# Substitutions in a minibinder against a DUF4911 protein

The target is a DUF4911 domain-containing protein from Myxococcota.

Target sequence: MVGDGMVIRRIVIRAADVVFLKGIVEAHEGIAQVFAENGGDLTLAAPADRQAELDQLVDSLLLEIPGHPRP

Starting binder sequence: SPGETELEIARRYHRRLVRLAVRRVLRGDKGAKDEKKELLREYLRETKHKEDVERIYRKFVNARSLAEVKEGYFAMQRLLARLKREQ

Co-folded model of the target and the binder:
């Protein structure tokens, strides 16, 4: 059951883009929750069965919004 | 829907428009164009801010990058803030 839970993506973006990125993720209702920790430090949490969809969205966004993954 | 405030209607419309615009920019989803037109028609029937809604819609239809979608997104946020104050 440990692998049935949530999956996490952690990214760093500019603080100025946080509201916009949260708006994009929220517009994809049901995919992920976004937690903003320190300015541009974001954690996105999704059900494990949505991991591919979350990864596709996040990877595509990072091609357009300055930012990078973090551990 | 019966009983919805203009703010609730705007939030619902704005979420769908953002999603469609982002998908078009990131994936080239051609089907989104017709859906965006239908959403515009629905929203125009229910808003007193028709000129602002049309201007925002044009920003999303003409957006070719996430930077341009961002401009539309914050124009929508300003309209939502105005609607919230009007209630």
């Amino acid at each position: 059951m440990v692998g049935d839970g949530m999956v996490i993506r952690r990214i760093v973006i500019r603080a100025a883009d946080v509201v916009f990125l949260k708006g994009i993720v929220e517009a994809h209702e049901g995919i992920a929750q976004v937690f903003a920790e320190n300015g541009g430090d974001l954690t996105l949490a999704a059900p494990a069965d949505r991991q591919a969809e979350l990864d596709q969205l996040v990877d595509s966004l990072l091609l357009e919004i300055p930012g990078h993954p973090r551990p | 829907s019966p009983g919805e405030t203009e703010l609730e209607i705007a939030r619902r419309y704005h979420r769908r428009l953002v999603r469609l615009a982002v998908r078009r920019v990131l994936r080239g989803d051609k089907g989104a164009k017709d859906e965006k037109k239908e959403l515009l028609r629905e929203y125009l029937r229910e808003t007193k801010h028709k000129e602002d809604v049309e201007r925002i819609y044009r920003k999303f239809v003409n957006a070719r990058s996430l930077a341009e979608v961002k401009e539309g997104y914050f124009a929508m946020q300003r309209l939502l803030a105005r609607l919230k104050r009007e209630q």

Every structure and every effect on binding described here is a computed prediction, not a measurement.

Round 1. Does L66A make the starting design a better binder? Prediction: No, a far worse one. L66, on the binder's fourth helix, rests against target E64 and I65. With alanine there, the binder has no reliable placement, which suggests that a methyl group is too small to cover this patch. The starting design remains the template, the best design so far and the one each round builds on.

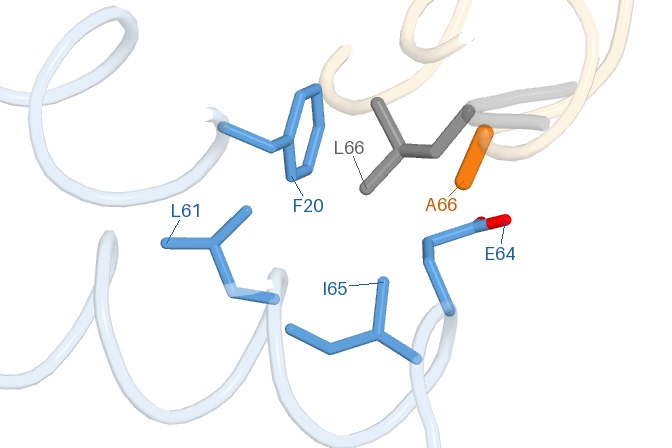
L66A beside target F20, L61, E64 and I65, with the old side chain gray, the new one orange and target residues blue. Each close-up shows one of several predicted models, with close polar atoms joined by dashes; some don't hold up in repeat predictions, and the text doesn't count them.

Round 2. Do L26R and F74Y weaken the interaction with the target? Prediction: Yes, the modelled interaction is much weaker. On binder helix 1, L26 lies against target S60 and L61, whereas arginine hydrogen-bonds to S60 and gives up L61. On helix 4, tyrosine keeps F74's contact with target F20 but trades V19 for a hydrogen bond to the A16 backbone. Binder R19 also stops packing against target H28. The new polar bonds apparently cannot repay the lost packing.

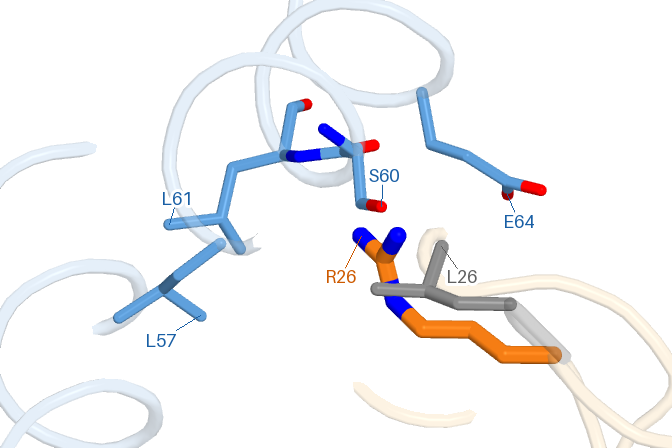
L26R with target L57, S60, L61 and E64.

Round 3. Is the variant with R15S, L26V and V69N better, worse or tied? Prediction: Worse, by a wide margin. In the template, R15 grazes target E26 and A27, L26 meets target S60 and L61, and V69 sits against target F20. The variant cannot be placed with confidence. Shortening one hydrophobic contact and making another polar are both plausible causes.

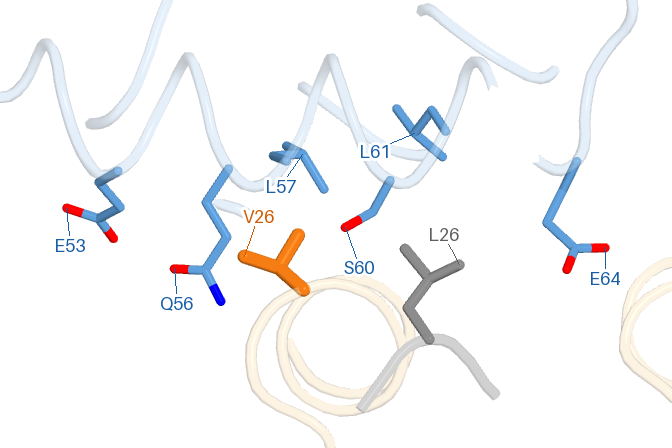
L26V overlaid on the template's pose, near target Q56, L57, S60 and L61.

Round 4. How do K36M, E68D and M76K affect the favorability of binding? Prediction: Computed favorability drops sharply. Position 36 is on binder helix 2 and the others are on helix 4, and none touches the target consistently before or after. Target F20 gains a contact with binder L66 and loses one with F74, but the contacts do not clearly explain so large a decline.

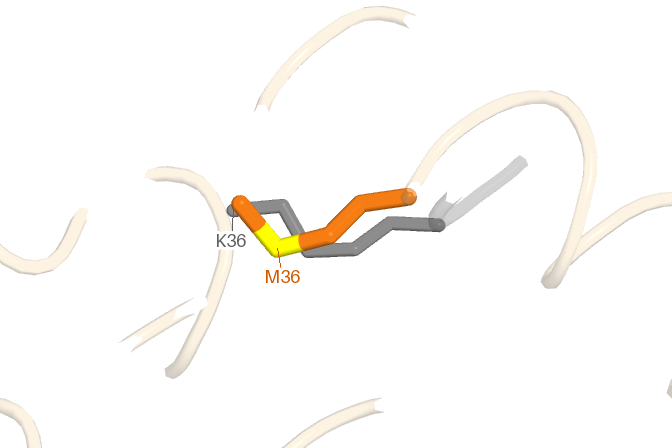
K36M, with no target residue close enough to draw.

Round 5. If we introduce R23D, should we expect the binder to improve? Prediction: Yes, improvement is expected. R23, on binder helix 1, only brushes target H28, while aspartate forms a hydrogen bond with this loop histidine. A short carboxylate seems a better partner for the ring than a long, positive side chain. Elsewhere, binder L26 reaches target E64, and binder K70 hydrogen-bonds to the target's A16 backbone. R23D joins the template.

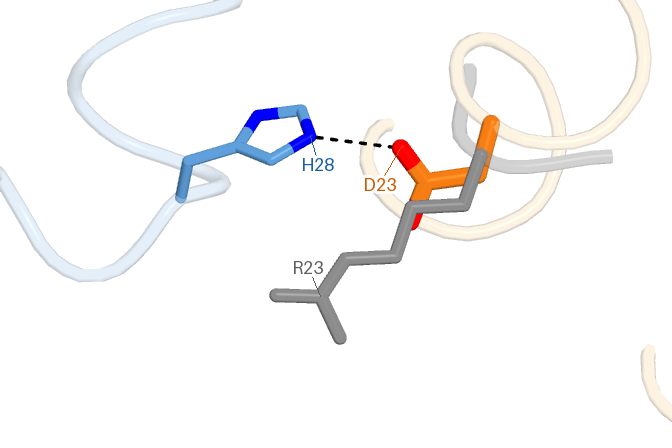
R23D beside target H28.

Round 6. Tighter or looser binding after L26M? Prediction: Much looser in the model. Methionine keeps the leucine's contacts with target S60 and L61 but misses E64, a small difference for such a large effect. Both side chains are hydrophobic, so the site may prefer leucine's branched shape to a more flexible chain. The template keeps L26.

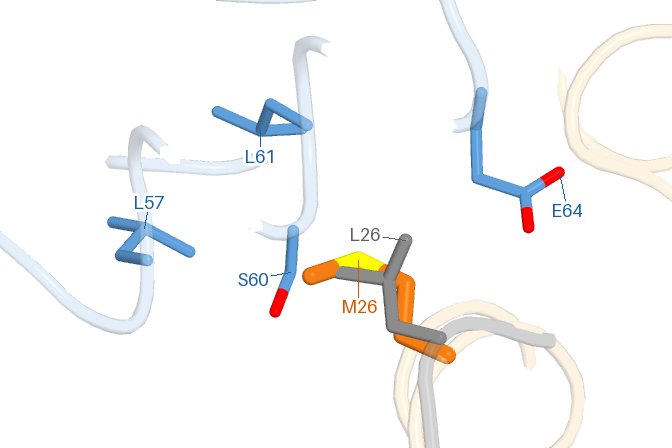
L26M among target L57, S60, L61 and E64.

Round 7. Do L26T, L66Y and K70F make this a better binder? Prediction: No, a far worse one. The two leucines cover target S60, L61, E64 and I65 between them, while binder K70 forms a salt bridge with target D17, bonds to the A16 backbone and leans on F20. No convincing complex emerges for the variant. Phenylalanine can make neither of the lysine's polar interactions, though replacing the leucines may matter as much.

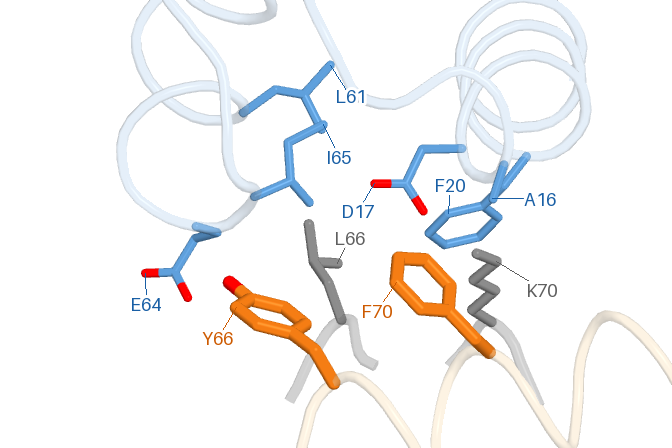
K70F and L66Y overlaid on the template's pose, near target D17, F20, E64 and I65.

Round 8. Does Y73R weaken the interaction with the target? Prediction: Yes, the expected weakening is severe. Y73, on binder helix 4, lies over target F20 and G23, and with arginine the binder's position becomes uncertain. Glycine's lack of a side chain leaves a shallow spot on the target helix, which probably suits a flat ring better than a flexible, charged group.

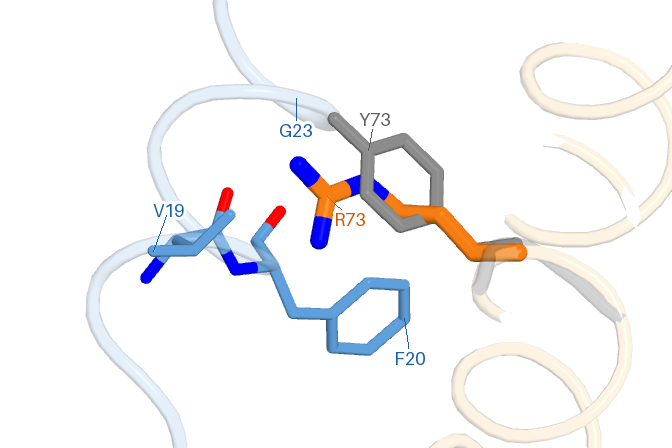
Y73R overlaid on the template's pose, with target V19, F20 and G23.

Round 9. Better, worse or a tie for D23F, R27M and L66V? Prediction: Far worse. Binder R27 only skims target Q56, but D23 supplies the hydrogen bond to target H28, and L66 covers target E64 and I65. The variant has no dependable binding mode. Phenylalanine cannot replace that bond, and valine may be too short, as alanine seems to be in round 1.

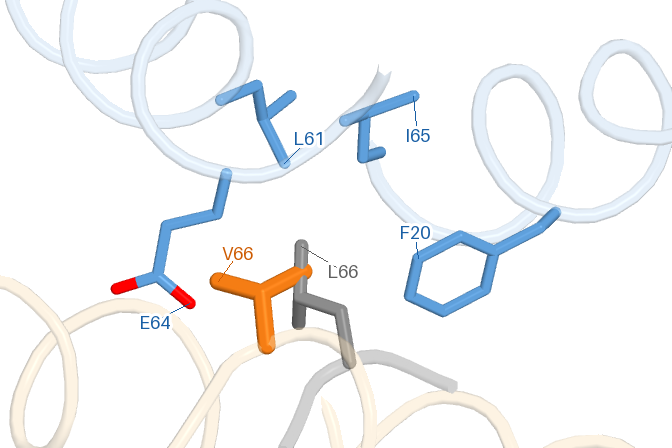
L66V near target F20, L61, E64 and I65.

Round 10. What happens to the favorability of binding with R15K, V22L and D23Y? Prediction: It falls steeply in the model. Along binder helix 1, R15 touches target E26, V22 nestles against target I24 and H28, and D23 bonds to that same histidine. The new contacts cannot be read reliably. Larger residues at 22 and 23 might crowd H28, but no substitution is isolated here.

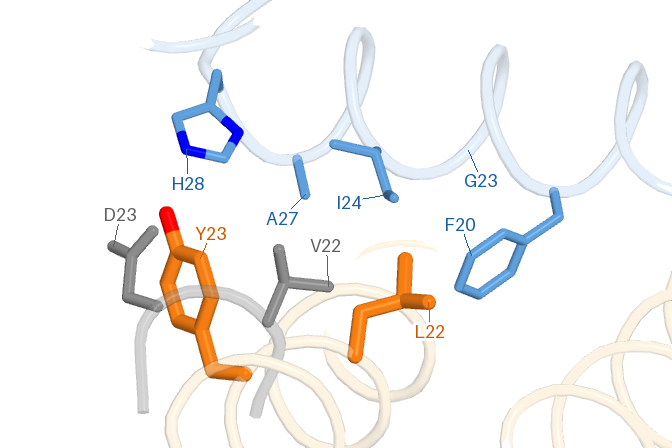
V22L and D23Y with target I24, A27 and H28.

Round 11. Should we expect an improvement from R19L, R27N and K70H? Prediction: No, expect a large decline. Binder R19 lies against target A27 and H28 and hydrogen-bonds to the latter, R27 is marginal, and K70 pairs with target D17. The variant finds no clear seat on the target. Leucine's side chain cannot hydrogen-bond, and histidine is shorter than lysine and mostly neutral, so polar contacts may suffer on both helices.

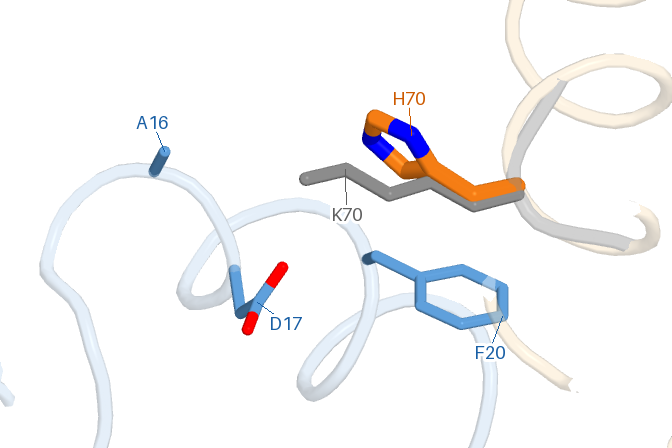
K70H overlaid on the template's pose, beside target A16, D17 and F20.

Round 12. Is binding tighter or looser with D23S, Y73H and F74W? Prediction: Much looser binding is expected. In the template, D23 bonds to target H28, while Y73 and F74 together cover target V19, F20 and G23. The variant's arrangement is too uncertain to interpret. A smaller, polar ring beside a bulkier one may fit this patch poorly, and serine also removes the charge next to H28.

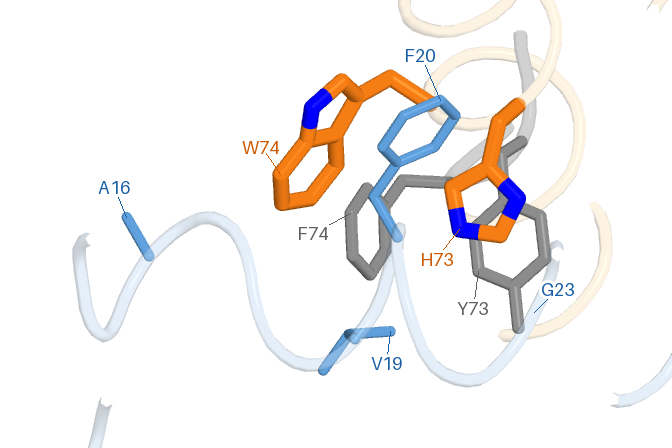
Y73H and F74W with target A16, V19, F20 and G23.

Round 13. Do K70R and Y73F make this a better binder? Prediction: Yes, they do. Arginine preserves the lysine's interactions with target A16, D17 and F20, and the close approach to the target's like-charged R14 disappears. Phenylalanine keeps target F20 and G23 and adds V19. Binder V18 gains target I24, while L26 loses target E64. Less repulsion, fuller nonpolar packing or both could explain the gain. Both substitutions enter the template.

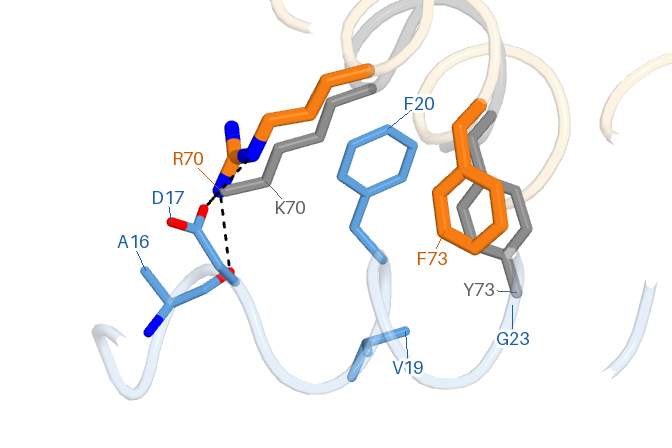
K70R and Y73F with target A16, D17, V19, F20 and G23.

Round 14. Do R70L and F73M weaken the interaction? Prediction: Yes, the computed interaction weakens greatly. Leucine cannot reproduce R70's salt bridge to target D17 or its hydrogen bond to A16, and methionine removes the ring lying over target V19, F20 and G23. No trustworthy placement results, and either loss could be responsible.

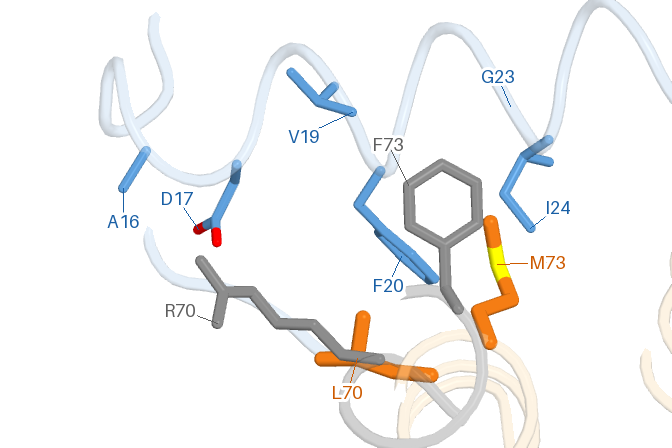
F73M and R70L near target A16, D17, V19, F20 and G23.

Round 15. Does L66K rate as better, worse or a tie? Prediction: Much worse. The leucine packs against target E64 and I65, and although lysine could in principle pair with E64, the binder no longer docks convincingly. Together with L66A, this suggests that the position needs nonpolar bulk more than a complementary charge.

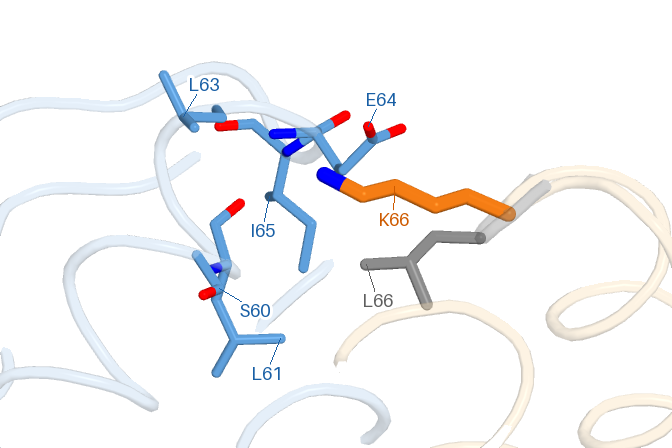
L66K overlaid on the template's pose, near target L61, E64 and I65.

Round 16. How is the favorability of binding affected by I9K, M76K and R78E? Prediction: Computed favorability goes up. Position 9 on binder helix 1 and positions 76 and 78 on helix 4 make no lasting target contact in either design. Elsewhere, binder R15 gains target A27, L66 adds target L61 and a backbone hydrogen bond to E64, and binder V18 loses target I24. The benefit is presumably indirect, and its source is unclear, especially as M76K also appears in round 4. All three are carried forward.

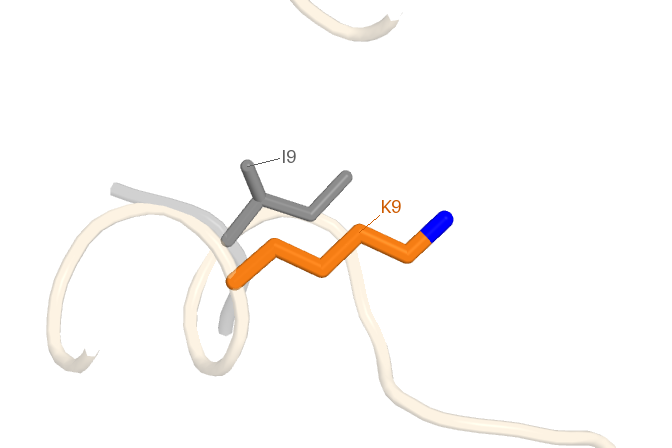
I9K, with no target residue near enough to show.

Round 17. If we introduce F73I and F74L, should the binder improve? Prediction: No, expect a steep decline. Both phenylalanines press against target V19 and F20, and F73 also covers G23. Their replacements leave the complex poorly defined. These are hydrophobic too, so the size or flatness of at least one ring probably matters.

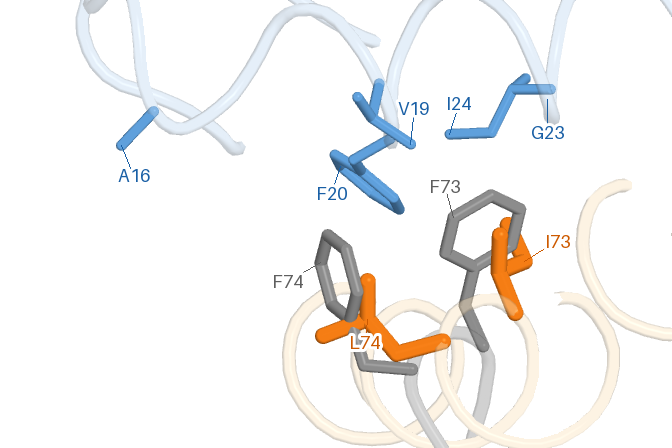
F73I and F74L beside target V19, F20, G23 and I24.

Round 18. Tighter or looser binding after R70L alone? Prediction: Far looser in the model. Binder R70 lies along target F20 while engaging D17 and the A16 backbone, and with leucine there is no credible bound arrangement. This half of round 14 is thus damaging by itself, most likely because a nonpolar chain cannot supply those polar links. The template keeps R70.

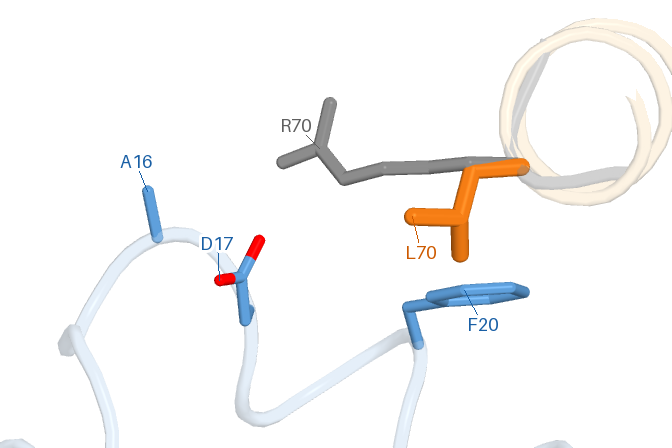
R70L overlaid on the template's pose, with target A16, D17 and F20.

The best design overall comes from round 16. It carries I9K, R23D, K70R, Y73F, M76K and R78E, has a confidently modelled interface, and is predicted to bind far better than the start.

Final binder sequence: SPGETELEKARRYHRRLVRLAVDRVLRGDKGAKDEKKELLREYLRETKHKEDVERIYRKFVNARSLAEVREGFFAKQELLARLKREQ

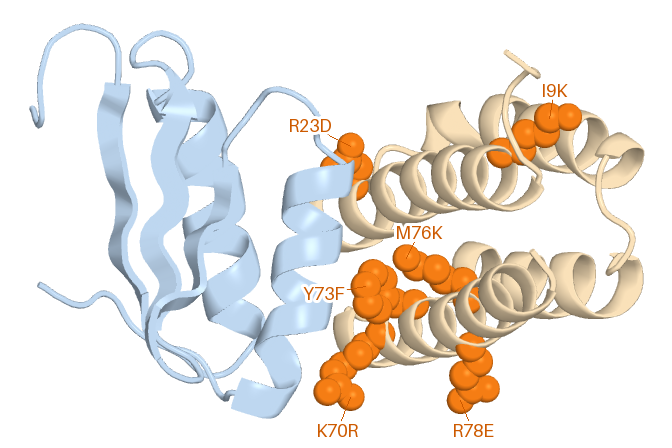
The final complex, with the target pale blue, the binder pale orange and side chains that differ from the start as orange spheres.

For this target, the predictions favor a well-fitted hydrophobic face on two helices, supported by a few polar links. On binder helix 4, V69, R70, F73 and F74 gather around target F20. Position 70 does best with a long, positive side chain that reaches target D17 and the A16 backbone, and phenylalanines are the best pair tried at 73 and 74. Position 66 favors leucine against target L61, E64 and I65.

On binder helix 1, the predictions favor aspartate at 23 for target H28 and leucine at 26 for target S60 and L61. Binder V18, R19 and V22 cover target I24, A27 and H28, and R15 forms a salt bridge with target E29, though none of these four is tested alone. The changes to avoid are shrinking or charging L66, making position 70 nonpolar, putting a charge at 73, and assuming that one hydrophobic residue can stand in for another, since even L26M is predicted to be costly.